Biochemist: The target is ribonuclease P protein component 4: MTDEAAIARERIERLESLAREAVQAGNEARARSYVRRARRVAERHRLRLPRSFERSTCDACDTYLLHGHNARSRTQSGHVVITCDCGAQSRYPYD

The starting antibody Fv is: VH: QVQLQESGPGLVKPSQTLSLTCSFSGFSLSTSKISVGWIRQPSGKGLEWLAYIEYDDGKEYNPSLKSRLTISKDTSKNQVSLKITSVTAADTAVYFCARTIIMTFDYWGQGTLVTVSS VL: DIQMTQSTSSLSASVGDRVTITCRASQRIKSGLAWYQQKPGKAVKLLIYYASRLYSGVPSRFSGSGSGTDYTLTISSLQQEDFATYFCQQYYSSLYTFGQGTKLEIK

In silico complex, binder last:
């Protein structure tokens, strides 16, 4: 792993933490900015977002998904279904 | 103590570039939770957000003005700058810089008046 | 764009009065709303964020409430230093927008 890739991963991790805090403070605009920025950092360095972070982003509105604030989750036929406040849904197998 | 102070030209001719500087103290843009932005207010009118910039050089612009705006920072000088190209009379306003934290703008400068006139 | 409307441009009140200022969003904003105080010659001050949370150092006579599209700022017992212009602002969308302001004047 190059020093540049390690720095980029640390920056992506920090951006996720900022996005989560922004949602917790009701600042959806800032949360979307951090998610978009993390995606751009990942693209520039040919990295992927960590799986947990990727599953916590809305592909439709770019927000950071936080249960109880701007997203709801339920289980359905062995999957977790996450519904964003914007109406978009994502389905992930659990366990 | 957090303080911000705007500096600008006072008077700018139409079609020229307006350059503004925000000098601040009591915090640093090297802090990951803090950014500095610009808001303007035409006389007797509402506030209009323009842009902000963060520690990692992350930037956001008002989409309606994005093609004319450039925000930059000099972290070592505790300064943030805004340029607005191709100004018209519609750009006459009081210009504020303000610190943002995760929530929203918590500390503002007193503002500086910029008049665009021939 | 999310437009923020403050239907009242000015209010007259006396020291000790309870004052309510309203703000309406053109669409739901999930309490992503702040209130600011602006006085001539003074820096703008943040009062309330997340619709109802009091910013640090702001007197407890200020409170915010509302949800969806309708939000209010209340001053429970008006003090001399509270005569100012008050703005709401949404920070739910990526284009921040402000209400036009409500000027609170001495009766």
């Amino acid at each position: 792993m190059t020093d540049e890739a390690a720095i980029a991963r640390e920056r992506i991790e920090r951006l996720e933490s900022l996005a989560r805090e922004a949602v917790q403070a009701g600042n959806e605009a800032r949360a979307r900015s951090y998610v978009r920025r993390a995606r751009r950092v990942a693209e520039r360095h040919r990295l992927r977002l960590p799986r947990s972070f990727e599953r916590s982003t809305c592909d439709a509105c770019d927000t950071y998904l936080l249960h109880g604030h701007n997203a709801r989750s339920r289980t359905q036929s062995g999957h977790v279904v996450i519904t964003c406040d914007c109406g978009a849904q994502s389905r992930y197998p659990y366990d | 103590q957090v303080q911000l102070q705007e500096s600008g030209p006072g008077l700018v001719k139409p079609s020229q570039t307006l350059s503004l500087t925000c000098s601040f103290s009591g915090f640093s843009l090297s802090t990951s939770k803090i950014s500095v932005g610009w808001i303007r207010q035409p006389s007797g009118k509402g506030l209009e957000w323009l842009a902000y910039i963060e520690y990692d050089d992350g930037k956001e612009y008002n989409p309606s003005l994005k093609s004319r705006l450039t925000i930059s920072k000099d972290t070592s000088k505790n300064q943030v700058s805004l340029k607005i190209t191709s100004v018209t009379a519609a750009d006459t306003a009081v210009y504020f810089c303000a610190r943002t934290i995760i929530m929203t703008f918590d500390y503002w400068g007193q503002g500086t008046l910029v008049t665009v006139s021939s | 764009d999310i437009q923020m409307t403050q239907s009242t441009s000015s209010l007259s009140a006396s020291v000790g009065d309870r004052v309510t200022i309203t703000c309406r969003a053109s669409q739901r904003i999930k309490s992503g709303l702040a209130w600011y105080q602006q006085k001539p010659g003074k820096a703008v001050k943040l009062l309330i964020y997340y619709a109802s949370r009091l910013y640090s150092g702001v007197p407890s006579r200020f409170s915010g409430s509302g949800s969806g599209t309708d939000y209010t700022l209340t001053i429970s017992s008006l003090q001399q230093e509270d005569f100012a212009t008050y703005f709401c602002q949404q920070y739910y969308s990526s284009l921040y927008t402000f209400g036009q302001g409500t000027k609170l004047e001495i009766k």

All structures and outcomes here are computed predictions, untested by experiment.

Numbering sequentially along each chain, how does the mutant VH I34V/G58D/I101T/I102P fare?

Structural biologist: It ranks higher than the start and is carried forward. Where glycine only grazed target R37, VH D58 forms salt bridges with R37 and R40. VH T101 adds a backbone hydrogen bond to target R30, and VH P102 trades packing on target Y34 for L18 while keeping E21 and A22. VH position 34 makes no steady contact either way. Acid beside arginines makes chemical sense, but no single mutation can take the credit.

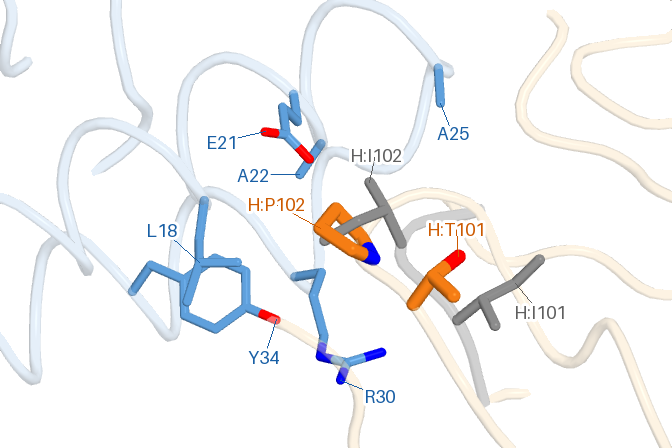
VH I101T/I102P, with old side chains gray, new ones orange, and target residues including L18, E21, A22 and R30 blue. Dashes in these pictures mark polar contacts in a single prediction; a bond that most other predictions lack is treated as absent in the text.

Biochemist: What about VH E54L/Y55L with VL Y50R/R53H?

Structural biologist: It scores far below the best design so far, and no reliable binding pose emerges. VH E54 had paired with target R30 and R37, which leucine cannot do, and VH Y55 lay against R14 and L18. VL Y50 covered target Q24 to G26, while VL R53 bonded to the Q24 backbone. Any of these could matter.

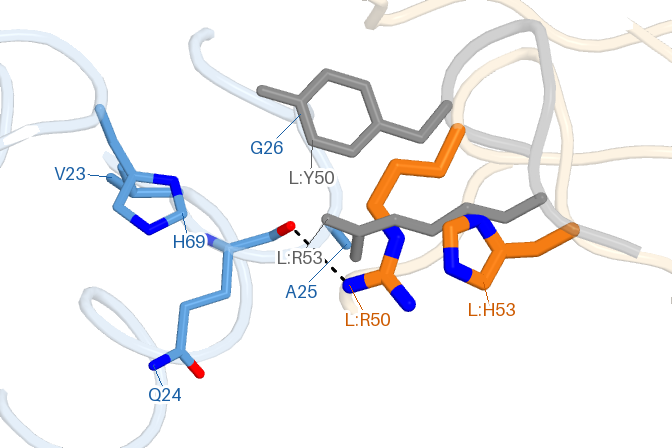
VL Y50R/R53H near target Q24, A25 and G26.

Biochemist: And VH S35Q alone?

Structural biologist: That ranks lower. Glutamine keeps serine's hydrogen bond to target R30 and adds one to Y34, but VH E54 loses its own bond to Y34 and its salt bridge with R30. The longer side chain seems to disturb its neighbour.

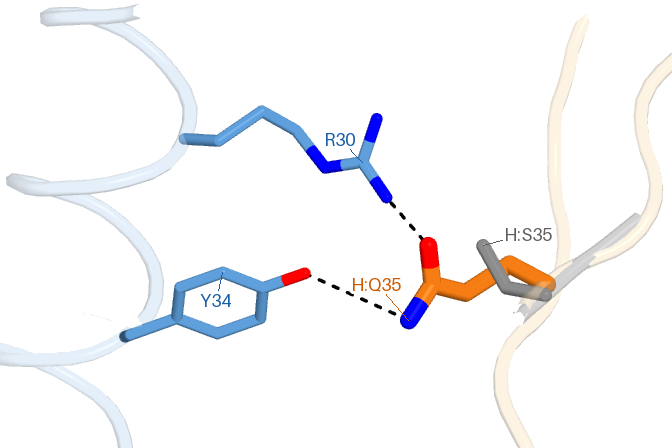
VH S35Q with target R30 and Y34.

Biochemist: What does VL K30R do?

Structural biologist: The ranking hardly moves, so lysine stays. Lysine only brushed target D85, whereas arginine forms a salt bridge and bonds to its backbone. VH K33 meanwhile loses a hydrogen bond to target S17, and there is no net gain.

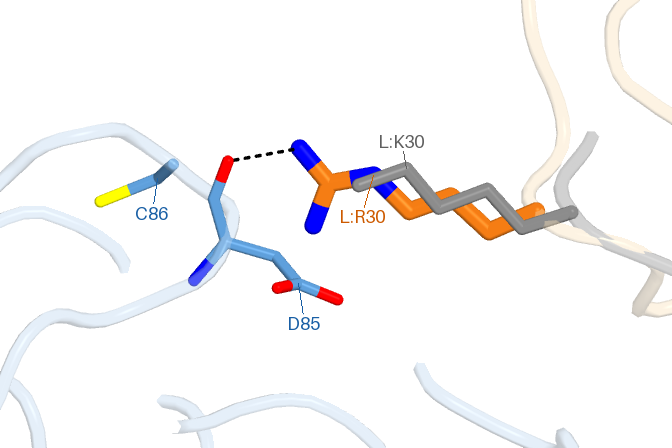
VL K30R with target D85 and C86.

Biochemist: How about VH S35N/E54W/D58S with VL Y96W?

Structural biologist: It underperforms badly in silico and cannot be placed with confidence. VH S35 had bonded to target R30, and VL Y96 lightly touched N27 and R30. Removing two acids that paired with target R30, R37 and R40 while adding two bulky rings plausibly spoils both charge and fit.

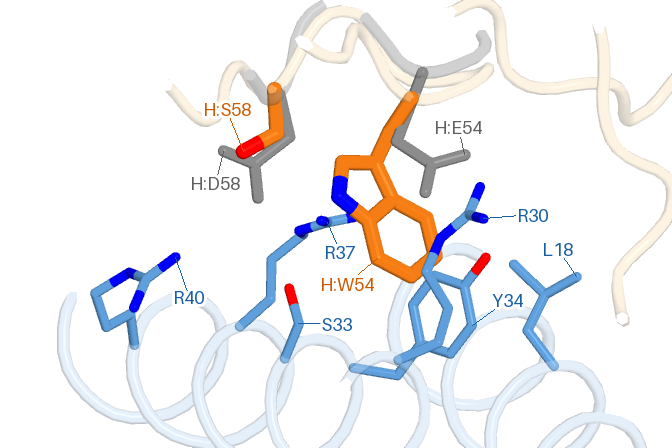
VH E54W/D58S laid onto the earlier design's pose, near target R30, Y34, R37 and R40.

Biochemist: What happens with VH Y52E/P102F?

Structural biologist: The pair is predicted to be very damaging, leaving the pose uncertain. VH Y52 both lay against target R30 and hydrogen-bonded to it, while VH P102 fitted against L18, E21 and A22. Glutamate may not replace the ring's packing, or phenylalanine may be too large.

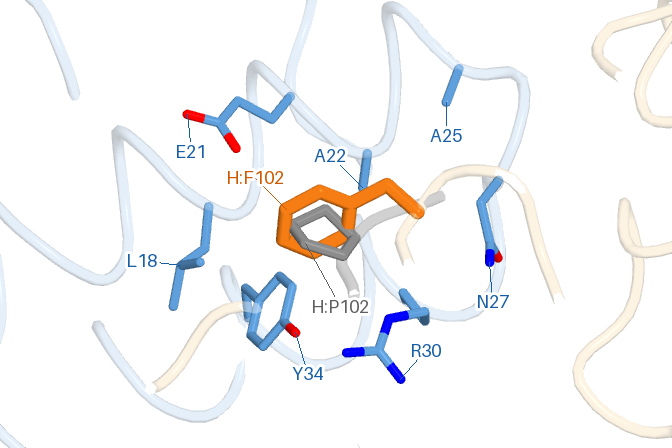
VH P102F among target L18, E21, A22 and Y34.

Biochemist: And VH D58N/M103I?

Structural biologist: This mutant ranks better and becomes the best design so far. VH N58 still rests on target R37 but gives up both salt bridges. VH I103, like methionine, touches target A25 and bonds to N27 through its backbone. The contacts do not explain the gain, though they suggest a charge at VH position 58 is dispensable.

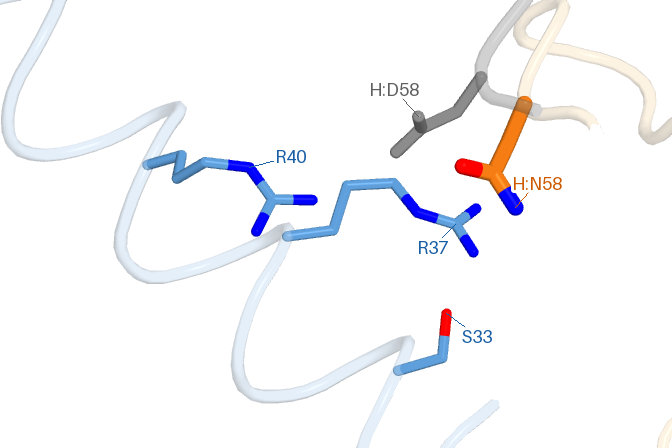
VH D58N with target S33, R37 and R40.

Biochemist: What does VH D56S do?

Structural biologist: It ranks far worse, with no dependable pose. Aspartate formed a salt bridge with target R37, which short, neutral serine cannot supply. As this is the only mutation, that charge pairing looks important.

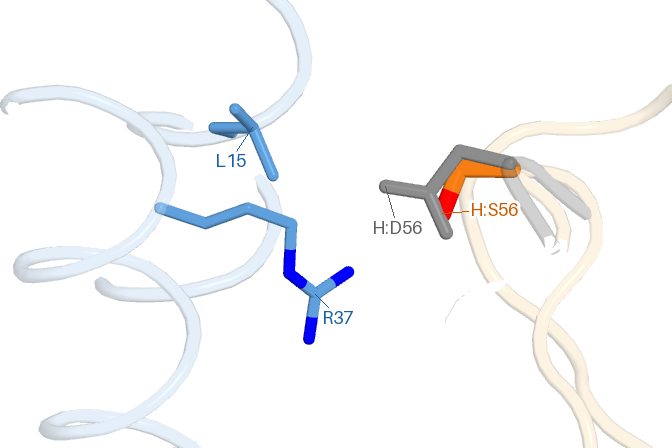
VH D56S laid onto the earlier design's pose, with target L15 and R37.

Biochemist: How does VH N58G/I103K compare?

Structural biologist: It scores far lower, and its placement is unresolved. Glycine removes the side chain resting on target R37, and lysine puts a charge where isoleucine met the methyl group of target A25. The start bound in the model with that glycine, so I suspect the lysine, but it is not isolated.

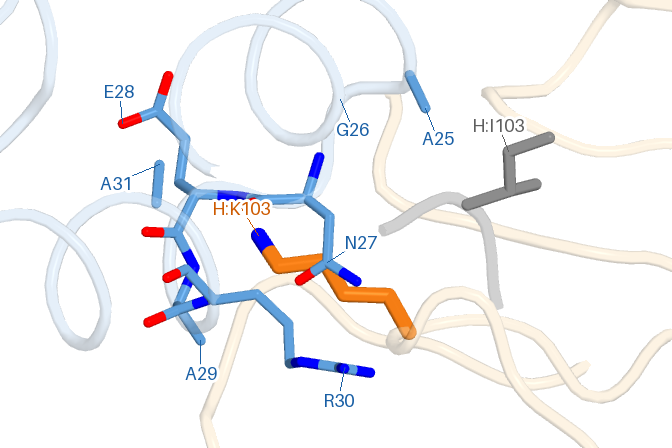
VH I103K laid onto the earlier design's pose, beside target A25 to A31.

Biochemist: And VH N58G/T101D/P102I with VL R53K?

Structural biologist: That also ranks far lower, without a trustworthy pose. The old VH residues contacted target R37, R30 and the L18, E21 and A22 patch, respectively, and VL R53 bonded to the Q24 backbone. Two mutations restore starting residues, and the blame cannot be apportioned.

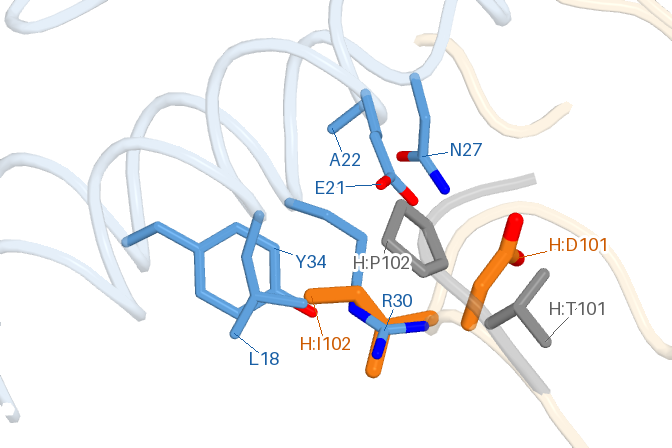
VH T101D/P102I laid onto the earlier design's pose, near target L18, E21, A22 and R30.

Biochemist: What about VH S30A/Y55L with VL R53K/Y91F?

Structural biologist: It underperforms in silico. VH L55 loses tyrosine's packing on target R14, which VH S30 had only skimmed. VL F91, lacking the hydroxyl, loses the hydrogen bond to the target A25 backbone, although its own backbone bonds to A29. VL K53 keeps the bond to target Q24. The two tyrosine replacements are plausible causes.

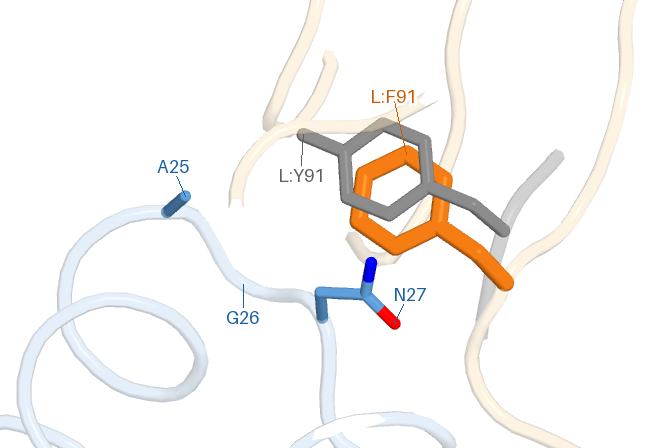
VL Y91F with target A25, G26 and N27.

Biochemist: What comes of VH S35R/N58T?

Structural biologist: It is predicted to be strongly damaging. VH R35 sets a positive charge beside target R30, where serine offered a hydrogen bond, and R30 loses its salt bridge with VH E54 and its packing with VH Y52. VH T58 scarcely reaches target R37. Together with the glutamine mutant, this suggests VH position 35 should stay small.

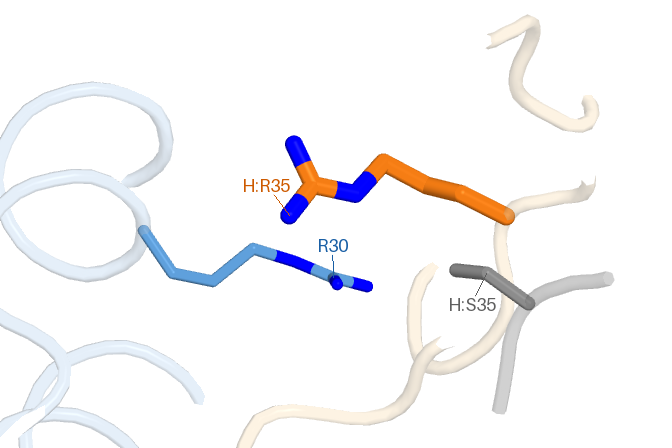
VH S35R with target R30.

Biochemist: And VH K33V/T100E/P102I with VL R53K?

Structural biologist: It scores far below the best design so far. VH E100 turns a hydrogen bond with target R30 into a salt bridge, and VH I102 adds packing on Y34. However, VH V33 loses the salt bridge to target E21, VL K53 lets go of Q24, and the backbone bonds from VH T101 and I103 to target R30 and N27 disappear. Those losses may outweigh the new charge pair.

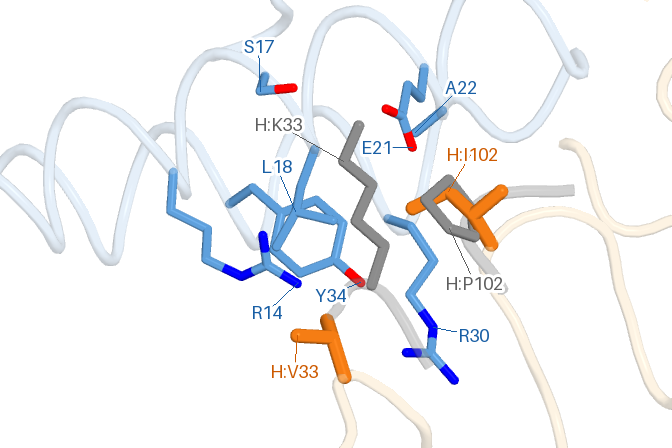
VH K33V/P102I near target L18, E21, A22 and Y34.

Biochemist: What does the framework mutation VL Y49Q do?

Structural biologist: It ranks worse. Tyrosine lay against target A25, while glutamine makes no steady contact. VL Y50 also loses its packing on target Q24, and VH P102 on L18, so the ring may help seat the surrounding loops.

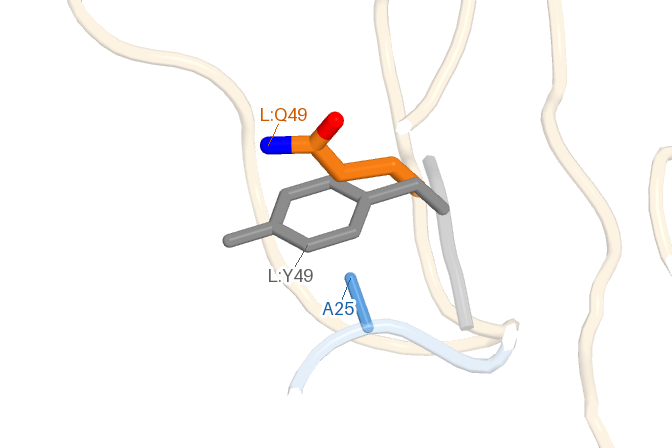
VL Y49Q with target A25.

Biochemist: How does VL K30R fare on this newer background?

Structural biologist: It is predicted to be tolerated, ranking about level, and is not kept. Arginine again lies against target D85 and bonds to its backbone where lysine hardly touched, now without a salt bridge. Extra contact here seems to count for little.

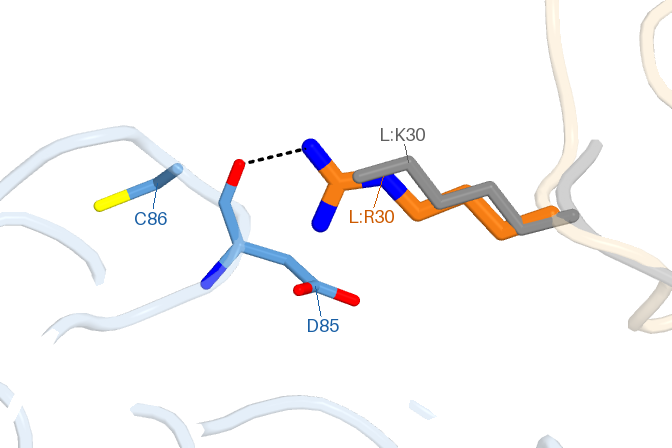
VL K30R beside target D85 and C86.

Biochemist: And VH S30E?

Structural biologist: It scores about the same, so serine remains. Serine only grazed target R14, and glutamate finds no steady partner, as might be expected at the rim of an interface.

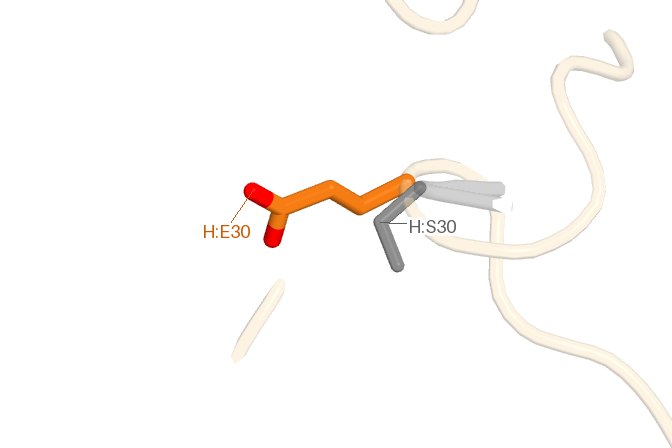
VH S30E, with no target residue close enough to draw.

Biochemist: What about VL Y91T?

Structural biologist: It outperforms the best design so far in silico and is kept. Tyrosine bonded to the backbone of target A25; threonine bonds to that of G26, still touches N27, and adds backbone-to-backbone bonds with E28 and A29. VL Y96 gains contacts with target N27 and A29, and VH E60 with S33, though VH E54 loses its bond to Y34. The smaller side chain probably lets the loop settle closer.

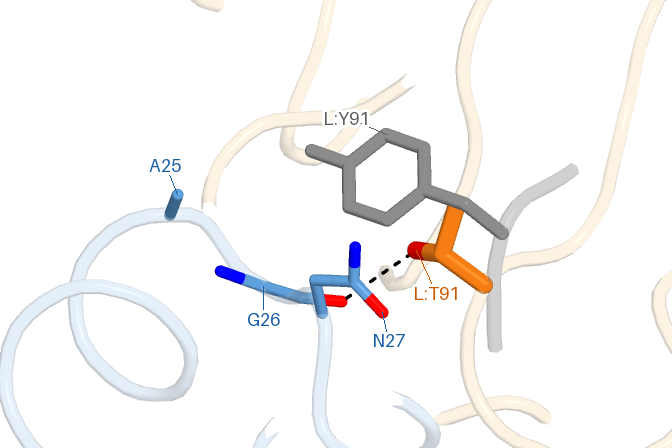
VL Y91T with target A25, G26 and N27.

Biochemist: Which design is best overall?

Structural biologist: That one, which ranks far above the start and carries VH I34V/G58N/I101T/I102P/M103I and VL Y91T: VH: QVQLQESGPGLVKPSQTLSLTCSFSGFSLSTSKVSVGWIRQPSGKGLEWLAYIEYDDNKEYNPSLKSRLTISKDTSKNQVSLKITSVTAADTAVYFCARTTPITFDYWGQGTLVTVSS VL: DIQMTQSTSSLSASVGDRVTITCRASQRIKSGLAWYQQKPGKAVKLLIYYASRLYSGVPSRFSGSGSGTDYTLTISSLQQEDFATYFCQQTYSSLYTFGQGTKLEIK

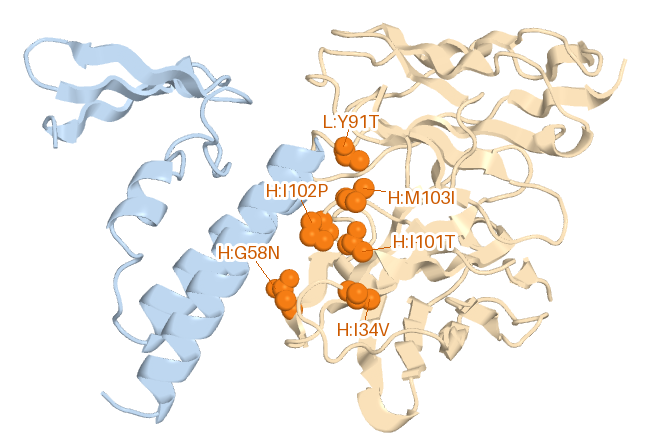
The final complex, with the target pale blue, the binder pale orange, and side chains that differ from the start as orange spheres.

Biochemist: So what does this target want from a binder?

Structural biologist: The predictions favor acids at VH 54 and 56 facing target R30, R37 and R11, with the clearest evidence for VH D56. They favor surrounding target R30 with small polar VH S35 and T100, aromatic VH Y52 and the backbone of VH T101. VH K33 complements target E21, and neutral asparagine suffices at VH 58.

Along target E21 to A29, they favor compact nonpolar VH P102 and I103, aromatic VL Y49 and Y50, and small polar VL T91, supported by backbone hydrogen bonds. Several of these preferences rest only on combined mutations.

They disfavor removing the acids at VH 54 and 56, putting a long or positive side chain at VH 35, losing the ring at VL 49 and, less certainly, placing a charge at VH 103. The mutations tried at position 30 of either chain bring no predicted benefit.